An exposed patch of hydrophobic side chains, bordered by polar and acidic groups, poses a double problem: a binder must cover the greasy surface without stripping water from polar atoms and leaving them unpartnered. Here the patch belongs to a plasmid stabilization system protein from Leptonema illini, and the binder is a nanobody.

Target sequence: MKRYKFGEHARQELILTTKGYRAISASLSRRFVKEFQATLSTIRQFPEIGVQSYGGAQKFHLDVFKYTIVYIVLDDIVHIVAVAPQRKKPGYWKDRLRNIHQ

Starting nanobody: QVQLVESGGGLVQAGGSLRLSCAASGSTFGIGANGWYRQAPGKERELVAAISYSGRNKYYADSVKGRFTISRDNAKNTVYLQMNSLKPEDTAVYYCAAFDYTTERLYWGQGTQVTVSS

Co-folded model of the target and the binder:
């Protein structure tokens, strides 16, 4: 499995999303984290499987929760670019790619 | 623990077609994705195609794009590889694999031989 890193914005999106679900219920928050972790593990084993997107980034949709993991593979590391609500404007994360190439 | 059995390999003339099947038995809980790999003599094993458990995400190696199609039927716990327009360079042992995100392990079938004659 490949190593991974969160971009700062993606880390904040995960924290805020998790807190938002916790405010509804602890059970809902745990289910989101569990599906997120399962999806991340799958990406790390099969990084090629995500749908190709802008700038070499790839997308992998969660099945139950309406979120998409946006990532890019550089130097054998999976960089998490966004934890994106599916309702949000497509490509709102594109400017984050500059920081990851550094 | 999942057990995987490939079938559908054999000898075929160039330009022909084969359909590989990968039937899963045992515990399939935790399967996040499946892959088809191939290994030709003297070469490293390579990922040919992959599919997410839901089927929403698929990958194909450049060498097989447009000729091979991966699919799955979760009611039958089976993953398929439809191989069309076969070439001699497709000759290899084909392995199915399942990734279990709860154990973080790949589980492998024993392989099926595909031989494409010119």
């Amino acid at each position: 499995m490949k190593r991974y890193k969160f971009g700062e914005h993606a880390r904040q999106e995960l924290i805020l999303t998790t807190k938002g679900y916790r405010a509804i219920s602890a059970s809902l928050s745990r289910r989101f984290v569990k599906e997120f972790q399962a999806t991340l593990s799958t990406i790390r084993q099969f990084p090629e499987i995500g749908v190709q997107s802008y700038g070499g980034a790839q997308k992998f949709h969660l099945d139950v929760f309406k979120y998409t993991i946006v990532y890019i593979v550089l130097d054998d590391i999976v960089h998490i670019v966004a934890v994106a609500p599916q309702r949000k404007k497509p490509g709102y994360w594109k400017d984050r790619l500059r920081n990851i190439h550094q | 623990q999942v057990q995987l059995v490939e079938s559908g390999g054999g000898l075929v003339q160039a330009g022909g077609s084969l359909r590989l099947s990968c039937a899963a038995s045992g515990s399939t809980f935790g399967i996040g994705a499946n892959g088809w790999y191939r290994q030709a003599p003297g070469k490293e094993r390579e990922l040919v195609a992959a599919i997410s458990y839901s089927g929403r995400n698929k990958y194909y190696a450049d060498s097989v794009k447009g000729r091979f199609t991966i699919s799955r039927d979760n009611a039958k716990n089976t993953v398929y590889l439809q191989m069309n327009s076969l070439k001699p360079e497709d000759t290899a042992v084909y392995y199915c694999a399942a990734f279990d995100y709860t154990t973080e392990r790949l589980y492998w079938g024993q392989g099926t031989q595909v031989t494409v004659s010119s």

Every complex described here is a computed model, and every outcome is a prediction rather than a measurement. Residues are numbered sequentially along each chain, not by an antibody convention.

At the start, the binder's Ala33, Tyr37, Leu47, Ala50, Phe99 and Leu106 surround target Phe46. CDR3 lies along the target helix carrying Ala38 to Gln45, while CDR2 reaches target Glu48, Ile49 and the stretch from Phe60 to Asp63. Each mutant is built from, and compared with, the best design so far, called the parent.

Tyr59Lys, in CDR2, ranks far lower than the starting parent. The tyrosine rests against target Glu48; the lysine hydrogen-bonds to that residue's backbone and also touches target Ile49. No salt bridge to the glutamate appears, and the one between binder Arg56 and target Asp63 is lost. Placing opposite charges close together does not ensure that they pair.

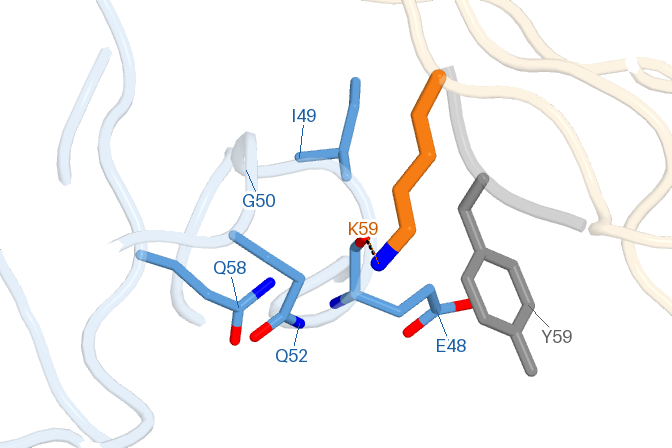
Tyr59Lys beside target Glu48 and Ile49, with the old side chain gray, the new one orange and target residues blue. In every panel, a dashed line is a polar contact in that particular model; the description keeps to bonds found in a majority of the models.

Asn57Lys in CDR2 with Tyr101Gln in CDR3 is expected to give a much weaker binder. Lys57 extends the asparagine's contacts with target Ile49 and Phe60 to Val51 and His61. Gln101 stays on target Ala38 and adds a hydrogen bond to Thr42, but binder Arg56 loses its bond to the backbone of target Leu62. Partly burying a charge, or removing an aromatic ring, may outweigh the gains.

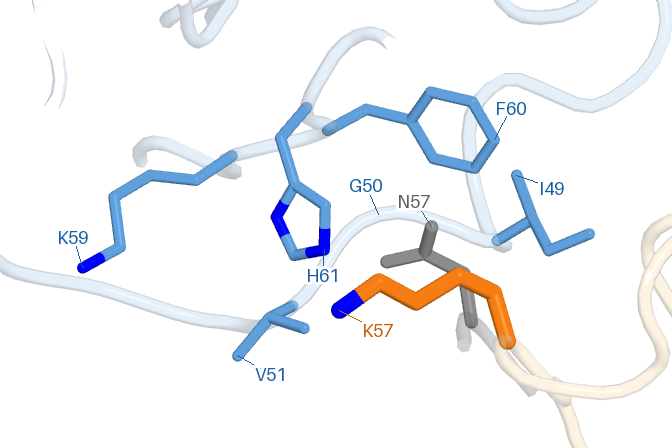
Asn57Lys among target Ile49, Val51, Phe60 and His61.

The mutant combining Ala33Val, Glu104Leu and Leu106Ile ranks about level with the parent, which is retained. In CDR1, Val33 reaches target Thr42 as well as Phe46. In CDR3, Leu104 still touches target Met1 but cannot make the glutamate's hydrogen bond to Ser41, and Ile106 keeps the leucine's partners. Gains and losses may simply cancel.

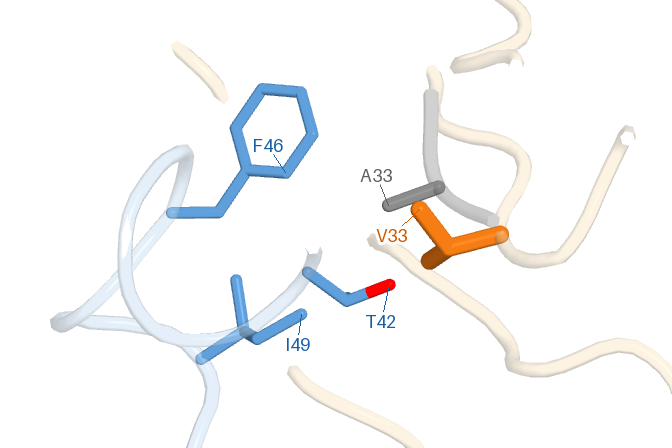
Ala33Val next to target Thr42, Phe46 and Ile49.

Ile51Leu ranks far lower. This CDR2 isoleucine only grazes target Ile49, and the leucine has no lasting contact with the target. Nearby, binder Ser52 leaves target Phe60 and Arg56 loses its salt bridge, suggesting that position 51 matters by supporting the shape of the loop.

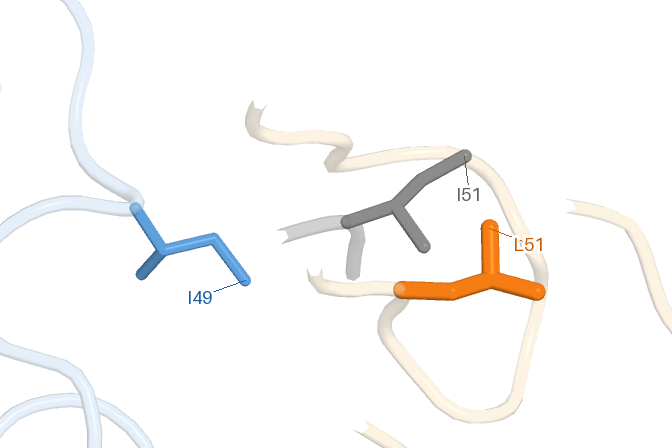
Ile51Leu near target Ile49.

With Leu106Ile alone, the nanobody is expected to be a weaker binder. Leucine touches target Gln45 and Phe46, whereas isoleucine here reaches only Gln45, and binder Leu47 also leaves Phe46. Branching closer to the backbone may fit less well, although the earlier triple mutant tolerates it.

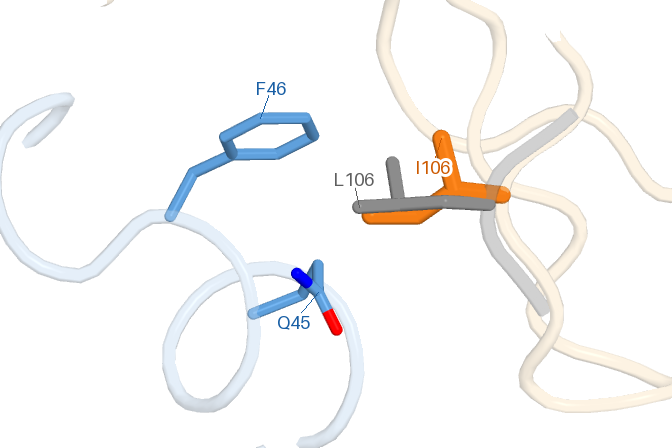
Leu106Ile beside target Gln45 and Phe46.

Gly32Lys in CDR1 with Ala50Leu in CDR2 ranks higher and becomes the parent. Where glycine only brushes target Thr42, Lys32 forms a salt bridge with target Asp63, which binder Arg56 gives up. Leu50 keeps the alanine's contacts with target Phe46 and Ile49 and adds Glu48. Either the new charge pair or the fuller packing could be responsible.

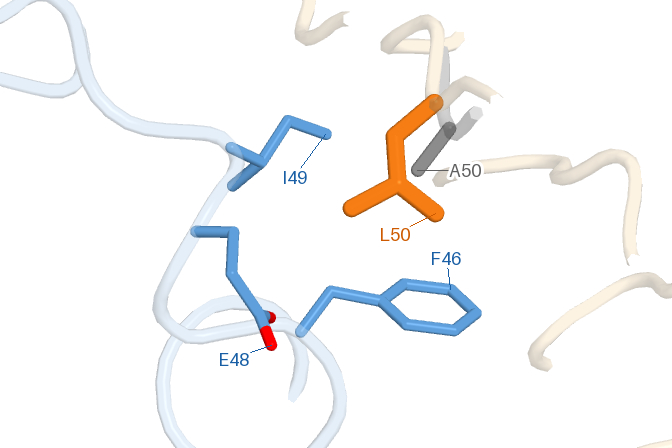
Ala50Leu against target Phe46, Glu48 and Ile49.

Together, the CDR3 mutations Phe99Leu, Tyr101Arg and Glu104Leu rank far lower. In the parent, Phe99 spans target Met1, Ser41, Thr42, Gln45 and Phe46, with Tyr101 on target Ala38 and Glu104 on Met1. The mutant cannot be placed reliably on the target, so there are no new contacts to interpret.

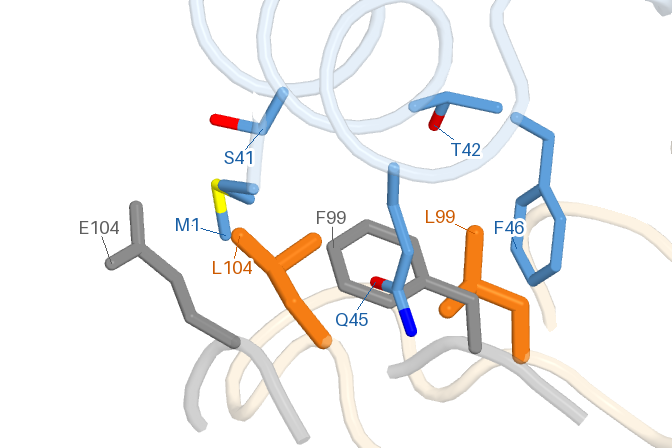
Phe99Leu and Glu104Leu with target Met1, Ser41, Thr42, Gln45 and Phe46.

Lys32Phe with Leu106Tyr is expected to be a much weaker binder. Phe32 trades the salt bridge to target Asp63 for contact with Ala38, while Tyr106 touches target Phe46 just as the leucine does. Binder Glu104 also loses its hydrogen bond to target Ser41. The added rings apparently do not repay the lost polar interactions.

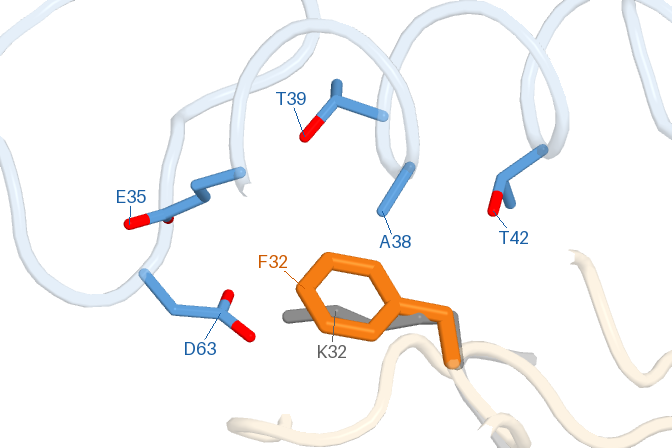
Lys32Phe near target Ala38, Thr42 and Asp63.

Combining Leu50Ile, Ser52Tyr and Phe99Tyr gives a mutant that ranks far lower. The parent's Leu50 and Phe99 both meet target Phe46, and its Ser52 meets Phe60. The altered shapes might crowd the interface, but the modelled complex is too uncertain to tell.

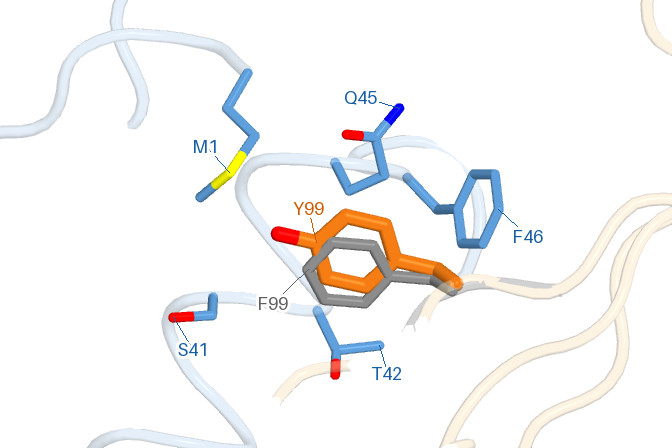
Phe99Tyr, laid onto the parent's pose, with target Met1, Ser41, Thr42, Gln45 and Phe46.

Leu50Ala with Tyr101Arg ranks far lower. The restored alanine keeps target Ile49 but loses Phe46 and Glu48, and Arg101 replaces the tyrosine against target Ala38. Thinner packing could be the cost, as could a charged group beside a nonpolar methyl.

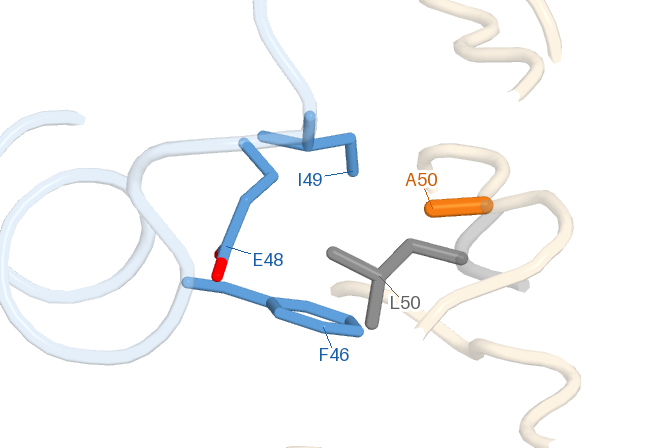
Leu50Ala beside target Phe46, Glu48 and Ile49.

Asn57Tyr is expected to make a stronger binder, and it joins Lys32 and Leu50 in the parent. The asparagine touches target Phe60 and hydrogen-bonds to the backbone of target Lys59. The tyrosine lies across target Ile49, Val51, Phe60 and His61 and bonds to the His61 backbone. This coverage seems to outweigh hydrogen bonds lost by binder Ser54 and Arg56. Lys57 reaches the same residues in a much lower-ranked double mutant, hinting that a neutral ring suits this surface better.

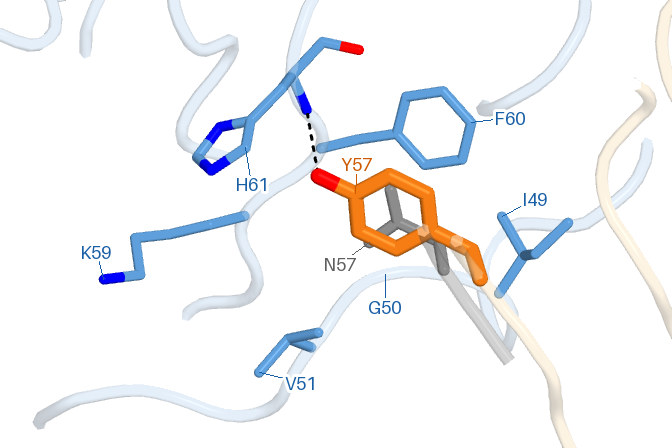
Asn57Tyr among target Ile49, Val51, Lys59, Phe60 and His61.

Phe99Leu on its own ranks lower. The smaller side chain holds target Ser41, Thr42, Gln45 and Phe46 but no longer reaches Met1. The binder's Lys32 salt bridge and its Glu104 hydrogen bond to target Ser41 also disappear, so the cost may extend beyond the missing ring.

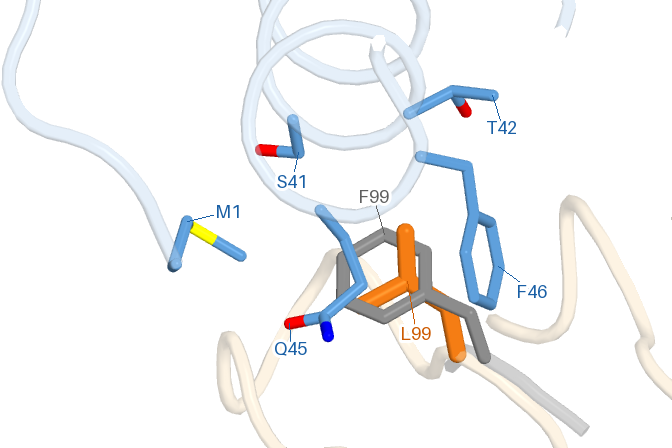
Phe99Leu with target Met1, Ser41, Thr42, Gln45 and Phe46.

The Leu50Met mutant is expected to be a much weaker binder. Methionine keeps target Phe46 and Ile49 and picks up Glu48, which binder Leu47 releases. Such small shifts do not explain so large a drop.

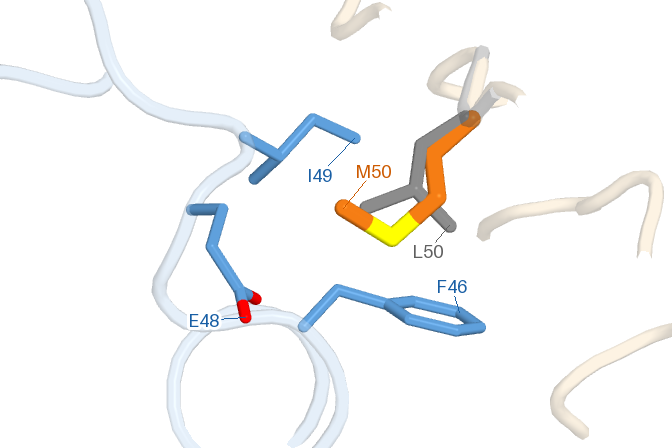
Leu50Met against target Phe46, Glu48 and Ile49.

Ala33Leu with Tyr101Trp ranks far lower. Both side chains reach further: Leu33 adds target Thr42 and Ile49 to Phe46, and Trp101 adds target Lys34 to Ala38. Meanwhile, binder Leu47, Leu50 and Leu106 lose target Glu48, Ile49 and Gln45, respectively. Extra bulk may be lifting other residues off the surface.

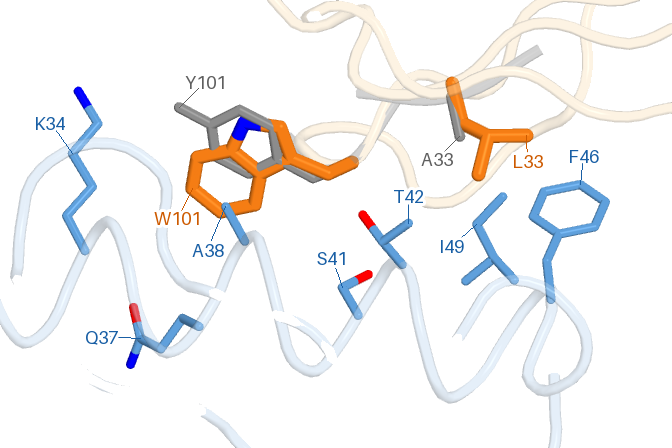
Ala33Leu and Tyr101Trp with target Lys34, Ala38, Thr42, Phe46 and Ile49.

Asn34Ser, Ser52Met and Tyr101Phe together are expected to give a much weaker binder. In CDR1, Ser34 loses the asparagine's faint contact with target Phe46. Met52 settles against target Thr42, Ile49 and Phe60, where the parent's serine makes only glancing contact, and Phe101 stays on target Ala38. The contacts reveal no clear cause.

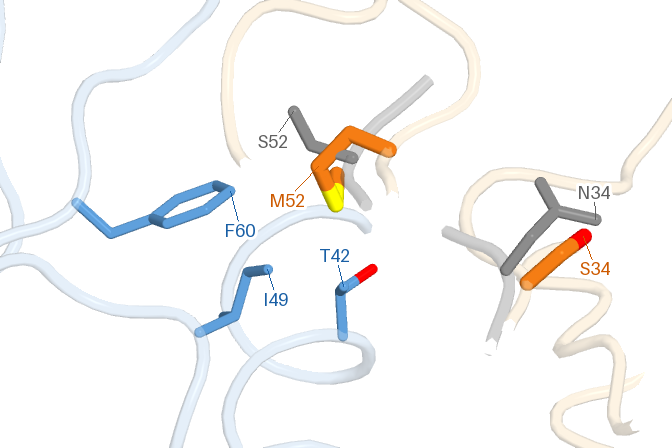
Ser52Met and Asn34Ser with target Thr42, Ile49 and Phe60.

Leu50Ala, Ser52Thr and Phe99Leu together rank higher, and all are kept. Thr52 turns a glancing contact with target Phe60 into a steady one. Ala50 retains only target Phe46, and Leu99 only Ser41 and Gln45. Elsewhere, binder Ala33 gains target Thr42, framework Tyr37 hydrogen-bonds to target Gln45, and Lys32 exchanges its salt bridge for contact with target Ala38. Smaller side chains may let the nanobody seat itself differently. Because Phe99Leu alone ranks lower, and Leu50Ala appears in a far lower-ranked pair, their value probably depends on their neighbors. No single mutation can take the credit.

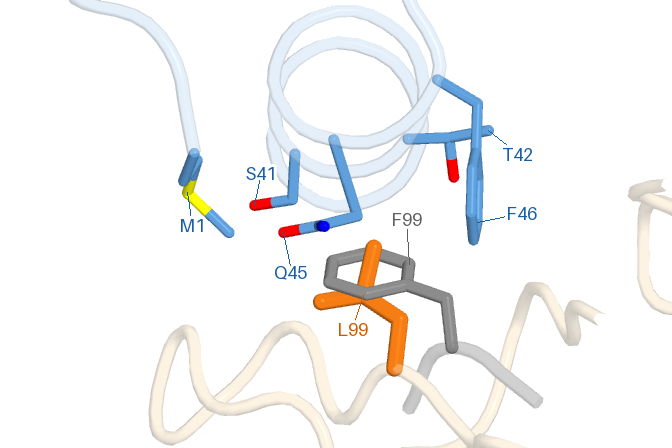
Phe99Leu in the triple mutant, with target Met1, Ser41, Thr42, Gln45 and Phe46.

This mutant is the best design overall. It ranks far higher than the start, and its interface is predicted with confidence. It carries Gly32Lys, Ser52Thr, Asn57Tyr and Phe99Leu, with position 50 back at alanine.

Final nanobody: QVQLVESGGGLVQAGGSLRLSCAASGSTFGIKANGWYRQAPGKERELVAAITYSGRYKYYADSVKGRFTISRDNAKNTVYLQMNSLKPEDTAVYYCAALDYTTERLYWGQGTQVTVSS

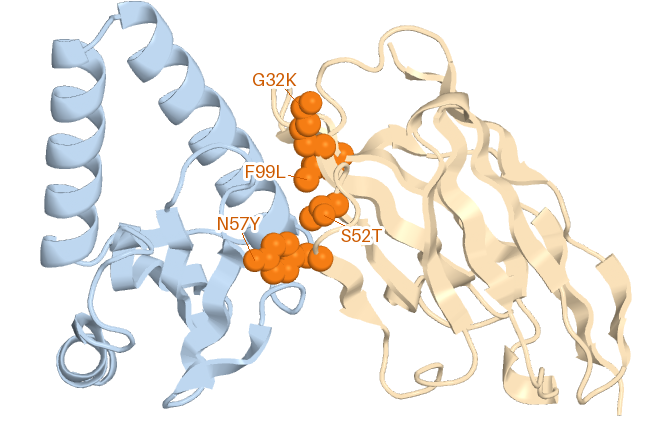
The whole final complex, with the target pale blue, the binder pale orange and side chains that differ from the start as orange spheres.

For this target, the predictions favor a largely nonpolar cradle around target Phe46, formed by binder Ala33, Tyr37, Leu47 and Ala50. They also favor tyrosine at binder position 57, covering target Ile49, Val51, Phe60 and His61, the only gain traced to a single mutation. Compact Ala50, Thr52 and Leu99 are favored as a set. Along the target helix, the binder keeps Tyr101 at Gln37 and Ala38, Lys32 at Ala38, and Leu106 at Gln45.

At the rim, the favored design supplies polar partners: binder Ser54 and Arg56 for target Asp63, binder Tyr59 for target Glu48, and binder Glu104 for target Arg44. The predictions disfavor Lys59, Leu51, Met50 and a lone Ile106 in the binder. Large side chains at 33 or 52 and replacements for Tyr101 also look unfavorable, though they are tested only alongside other mutations. Overall, the models favor side chains that fit together over those that merely touch more of the target.